Q: The target is a glutaredoxin domain-containing protein from Mesangiospermae: MQIAQDLPSPIGTTAAGGAGKEPVARNMEAVFENVTHLVSGNAVVVFTLSGCCMCHVVKQLLFGLGVGPTIVELDRDASGRDIYALLLRLSGNRQPVVPAVFVGGKFLGGLETVMACHINGTLVPLLKDAGGLWL

The starting binder is a nanobody, numbered sequentially along its chain: EVQLVESGGGLVQTGDSLRLSCAASGSIDNIFYRAWFRQAPGKQRELVARVYFTGSIYYADFAKVRFTISRDTAKQTVYLQMSSLRPEDTAVYYCAVGELLQLYWGQGTQVTVSS

All structures and binding outcomes here are computed predictions, with no affinity measurements behind them.

What happens when the binder takes I31S, S56T and L100I together?

A: The mutant is predicted to be damaging, so the starting design remains the parent. In the parent, I31 in CDR1 makes a backbone hydrogen bond to target R89, S56 in CDR2 touches target M28, and L100 in CDR3 lies against target F32, T36 and F102. The mutant has no reliable pose. Isoleucine branches closer to the backbone than leucine and may fit that patch poorly, but no single mutation can be blamed.

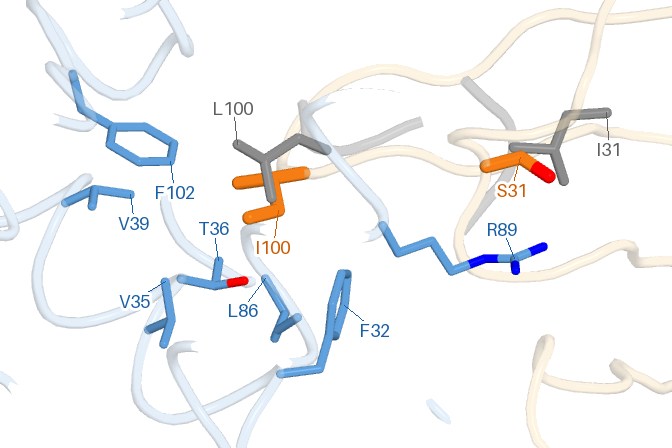
L100I and I31S near target F32, T36, R89 and F102, with old side chains gray, new ones orange and target residues blue. In every panel, a dashed line is a polar contact in that particular model; the discussion ignores those that don't recur across predictions.

Q: What about Y52F, in CDR2?

A: This is predicted to be advantageous, and the mutant becomes the parent. Y52 rests on target M28, E29 and F32 and hydrogen-bonds to E29. Phenylalanine gives up that bond but keeps the same neighbors as the pose shifts. The ring seems to matter more than the hydroxyl, plausibly because methionine and phenylalanine offer it a nonpolar surface.

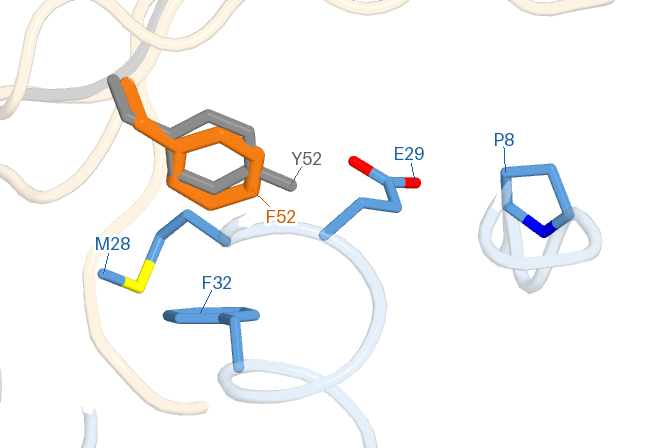
Y52F beside target M28, E29 and F32.

Q: How do F53I, Y59E and Y104N fare?

A: They are predicted to be highly damaging and are dropped. Binder F53 in CDR2 covers A85, L86 and R89 on a target helix, while Y59 and Y104 have no stable contact. No dependable pose emerges for the mutant. Losing the broad ring at 53 is a plausible cause, though the other two mutations could affect the nanobody's own structure.

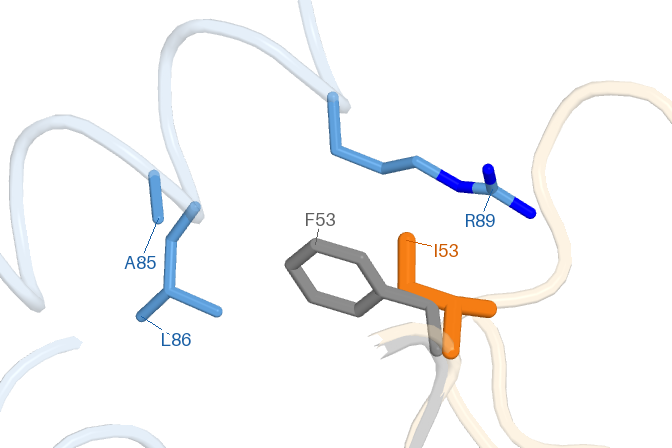
F53I near target A85, L86 and R89, with the mutant laid onto the parent's pose.

Q: And T54D, also in CDR2?

A: It is predicted to be tolerated, with no real change, so the parent stays. T54 only grazes target M28, whereas aspartate forms a salt bridge with R26 in a target loop, and the pose moves. The charge pair may gain little because both partners must give up favorable contact with water.

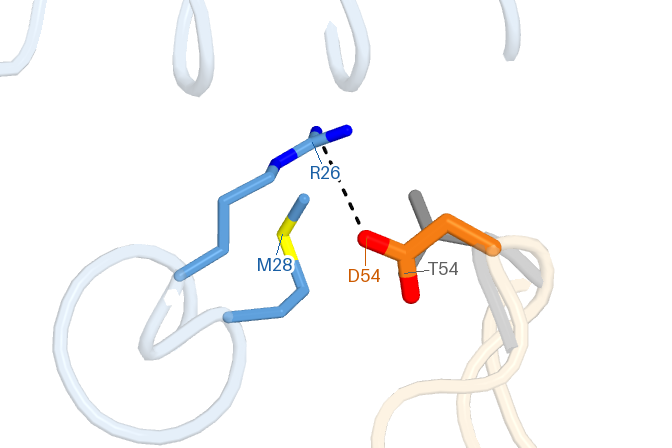
T54D with target R26 and M28.

Q: Suppose T54D comes with I28T and Y58T?

A: The prediction is advantageous, and all three carry forward. In CDR2, T58 keeps the tyrosine's contact with target E29 and adds a hydrogen bond to it. D54 pairs with target R26 and leans on M28, although it sits near the like-charged target D82. The pose adjusts, and binder F53 also reaches target M28. Binder position 28 makes no lasting contact before or after. Since T54D alone is neutral, the benefit probably needs one or both of the other mutations.

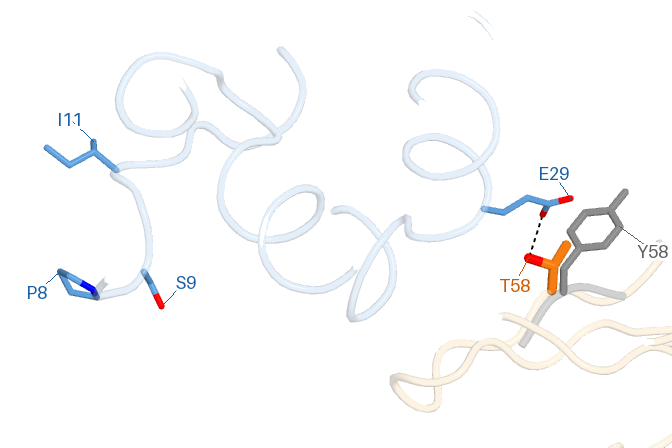
Y58T near target P8, S9, I11 and E29.

Q: What do D29L, N30T and R34W do in CDR1?

A: This set is predicted to be tolerated, about level with the parent, and is not kept. T30 gains contact with target R89 where asparagine had nothing steady, while L29 loses the aspartate's faint touch on that arginine. Binder position 34 stays out of steady contact. The small gain and loss may offset each other.

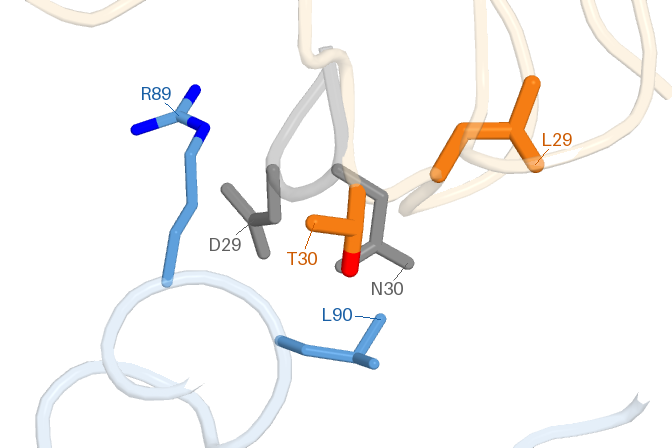
N30T and D29L near target R89 and L90.

Q: What if the binder gets F52R?

A: Arginine here is predicted to be severely damaging, and F52 stays. The ring sits against target M28, E29 and F32, but the mutant cannot be placed with confidence. Although E29 might seem to invite a positive charge, the preference for phenylalanine over both tyrosine and arginine suggests that this spot suits a nonpolar ring.

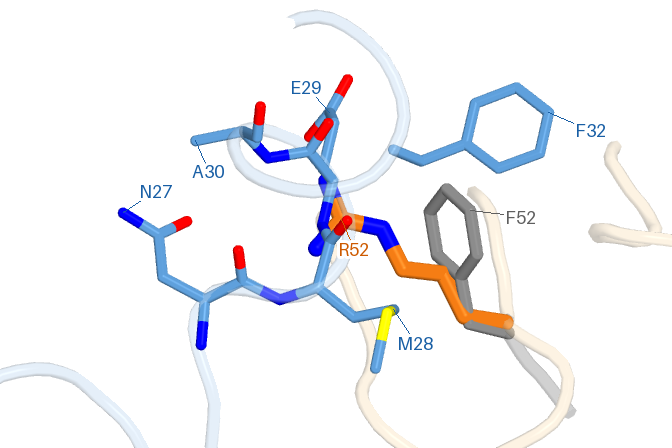
F52R near target M28, E29 and F32, with the mutant superimposed on the parent's pose.

Q: How about F52Y, F53L and L101Q?

A: A strongly damaging effect is predicted, leaving the parent in place. In the parent, F52 and F53 both touch target M28 and extend to target F32 and L86 respectively, while L101 in CDR3 meets target T36 and G105. The mutant finds no convincing pose. Each mutation adds polarity or removes a ring, so weaker nonpolar packing is a reasonable inference, though their shares are unknown.

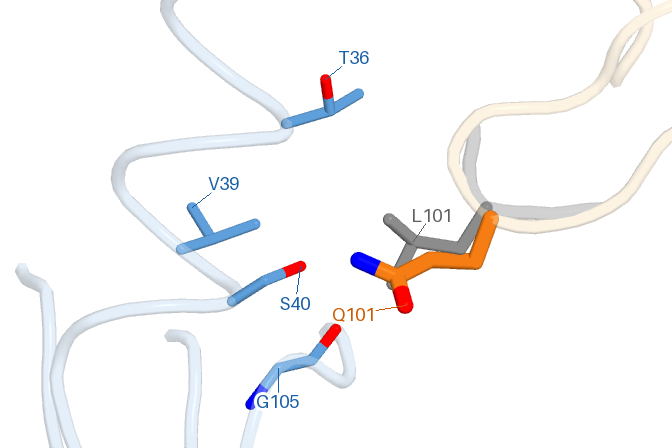
L101Q near target T36, V39, S40 and G105, with the mutant overlaid on the parent's pose.

Q: What comes of D29L and N30T with F32I?

A: Together they are predicted to be advantageous, giving a new parent. Binder I32 keeps the phenylalanine's contacts with target F32, L86 and L90 but lets go of R89. T30 now lies against target R89 and L90, and L29 has no steady partner. The pose shifts, and D54 loses its salt bridge to target R26. D29L and N30T brought no gain alongside R34W, which hints that the smaller side chain at 32 helps CDR1 settle, but F32I is not tested alone.

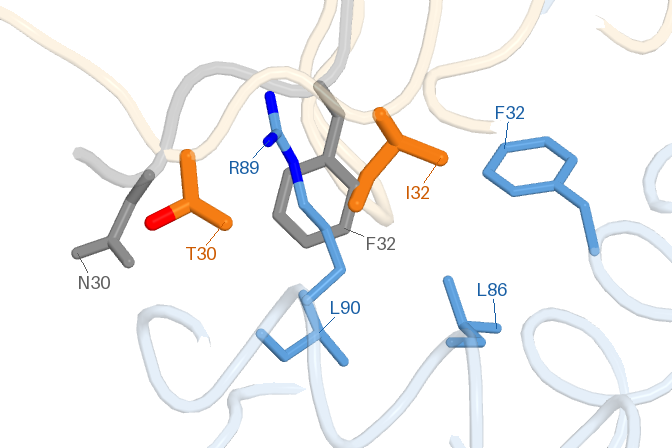
F32I and N30T against target F32, L86, R89 and L90.

Q: And R34W by itself?

A: The predictions call it tolerated, with no clear difference, and it is not adopted. Tryptophan just brushes target R89, where binder R34 had no stable contact. In the altered pose, the backbones of binder T28 and L29 hydrogen-bond to R89 and L100 reaches target V35, but T30 leaves R89. These new contacts bring no net predicted benefit.

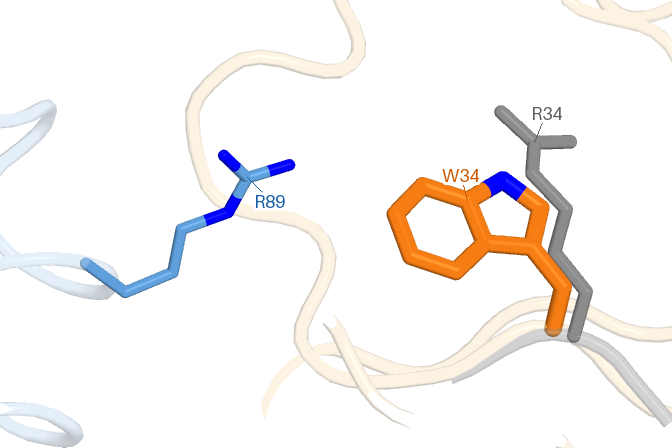
R34W near target R89.

Q: What does Q102G do in CDR3?

A: It is predicted to be damaging, so Q102 is retained. Neither side chain holds a contact with the target, yet the pose changes. Binder L29 gains a backbone hydrogen bond to target R89, while T30 loses R89 and L100 loses target T36. Glycine allows more backbone freedom and may loosen the loop that presents L100.

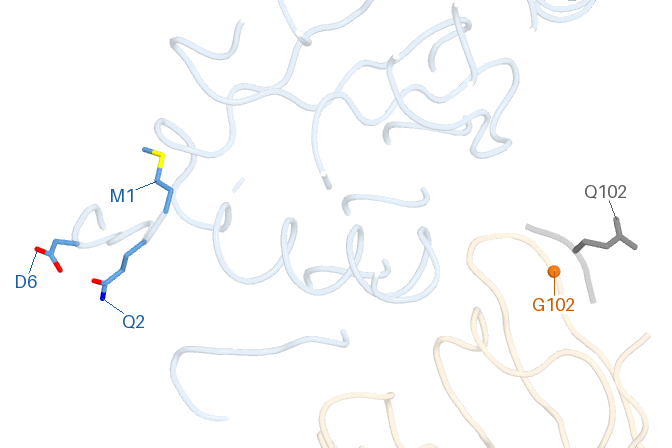
Q102G near target M1, Q2 and D6.

Q: What happens with T30P, R50I and L101E?

A: The combination is predicted to be very damaging and is discarded. In the parent, T30 touches target R89 and L90, R50 in CDR2 forms salt bridges with target E29 and E33 and rests on target F32, and L101 meets target T36 and G105. No trustworthy pose remains. Proline restricts the backbone, isoleucine cannot pair with glutamates, and glutamate puts charge where leucine packed. Any of these could contribute.

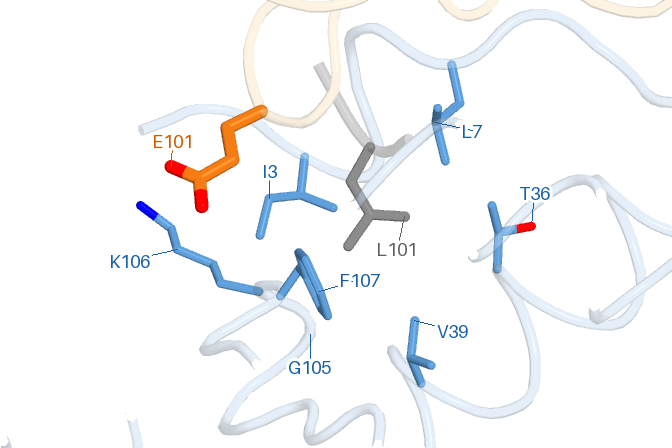
L101E near target T36, V39, G105 and K106, with the mutant placed on the parent's pose.

Q: How does L103V, in CDR3, compare?

A: Valine is predicted to be advantageous and joins the parent. Neither residue touches the target consistently, so direct contacts do not explain the result. The pose does shift, and the shorter, branched side chain may influence how the loop sits.

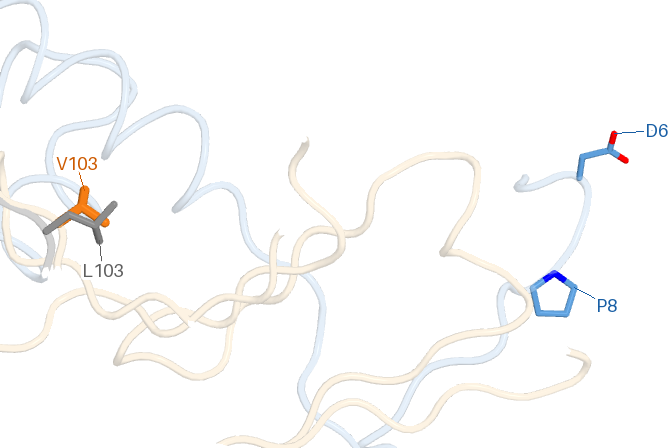
L103V near target D6 and P8.

Q: What about T30W, I31Q and F52Y?

A: This mutant is predicted to be badly damaging and is set aside. W30 merely skims target L90 and S91, in place of threonine's packing on R89 and L90. Q31 preserves the backbone bond to R89, which binder I32 now touches in a shifted pose. Y52 keeps the ring's contacts and hydrogen-bonds to target E29, but T58 loses its own bond there. Tryptophan may be too bulky and the hydroxyls may compete, though neither effect is isolated.

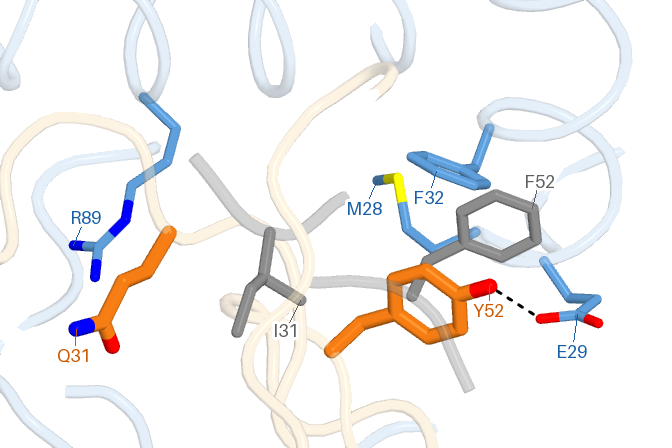
F52Y and I31Q with target M28, E29, F32 and R89.

Q: And I32W, D54W and E99Y?

A: These are predicted to be heavily damaging, and the parent stands. Its I32 fits against target F32, L86 and L90, D54 touches target M28, and E99 in CDR3 is only just within reach of target F32. The mutant yields no credible pose. Three large aromatic side chains may crowd the interface, but their separate effects are unresolved.

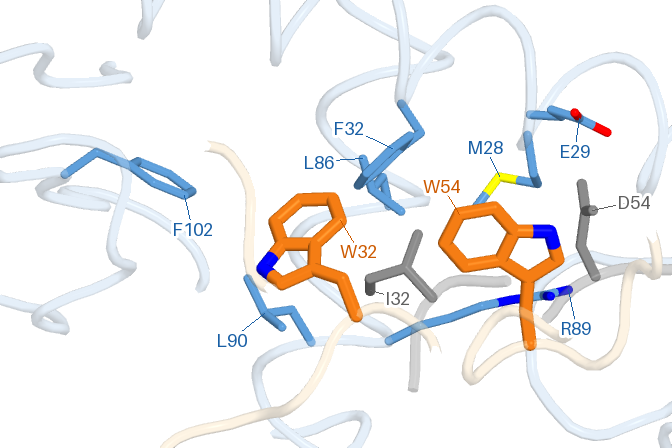
D54W and I32W near target M28, F32, L86 and L90, with the mutant aligned to the parent's pose.

Q: Which design is best overall?

A: It carries I28T, D29L, N30T, F32I, Y52F, T54D, Y58T and L103V. It is predicted to be far better than the start, with a confidently modelled interface, and its sequence is: EVQLVESGGGLVQTGDSLRLSCAASGSTLTIIYRAWFRQAPGKQRELVARVFFDGSITYADFAKVRFTISRDTAKQTVYLQMSSLRPEDTAVYYCAVGELLQVYWGQGTQVTVSS

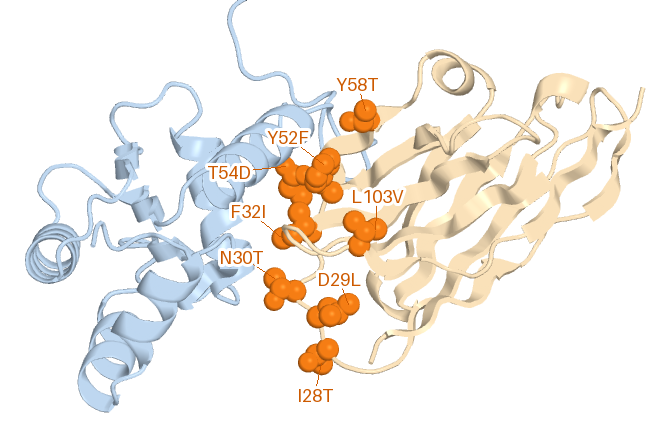
The whole final complex, with the target pale blue, the binder pale orange and side chains that differ from the start as orange spheres.

Q: What does this target want from a binder?

A: The predictions favor nonpolar coverage of the helical surface around target M28, F32, L86 and L90. On the binder, that means phenylalanines at 52 and 53, isoleucine at 32 and the ring of Y33 against target F32. Leucines at 100 and 101 extend the coverage toward target T36, F102 and G105. The clearest evidence is for F52, since the other positions change only in groups or not at all.

The favored polar contacts are R50 and T58 with target E29, and the backbone of binder 31 with target R89, which a compact T30 also touches. A salt bridge to target R26 appears dispensable. CDR3 matters beyond its contacts, with valine preferred at 103.

The predictions argue against arginine or a hydroxyl on the ring at binder 52, and against glycine at 102. With less certainty, they disfavor tryptophan at 30, 32 or 54, loss of the ring at 53 or the charge at 50, and polar side chains at 101.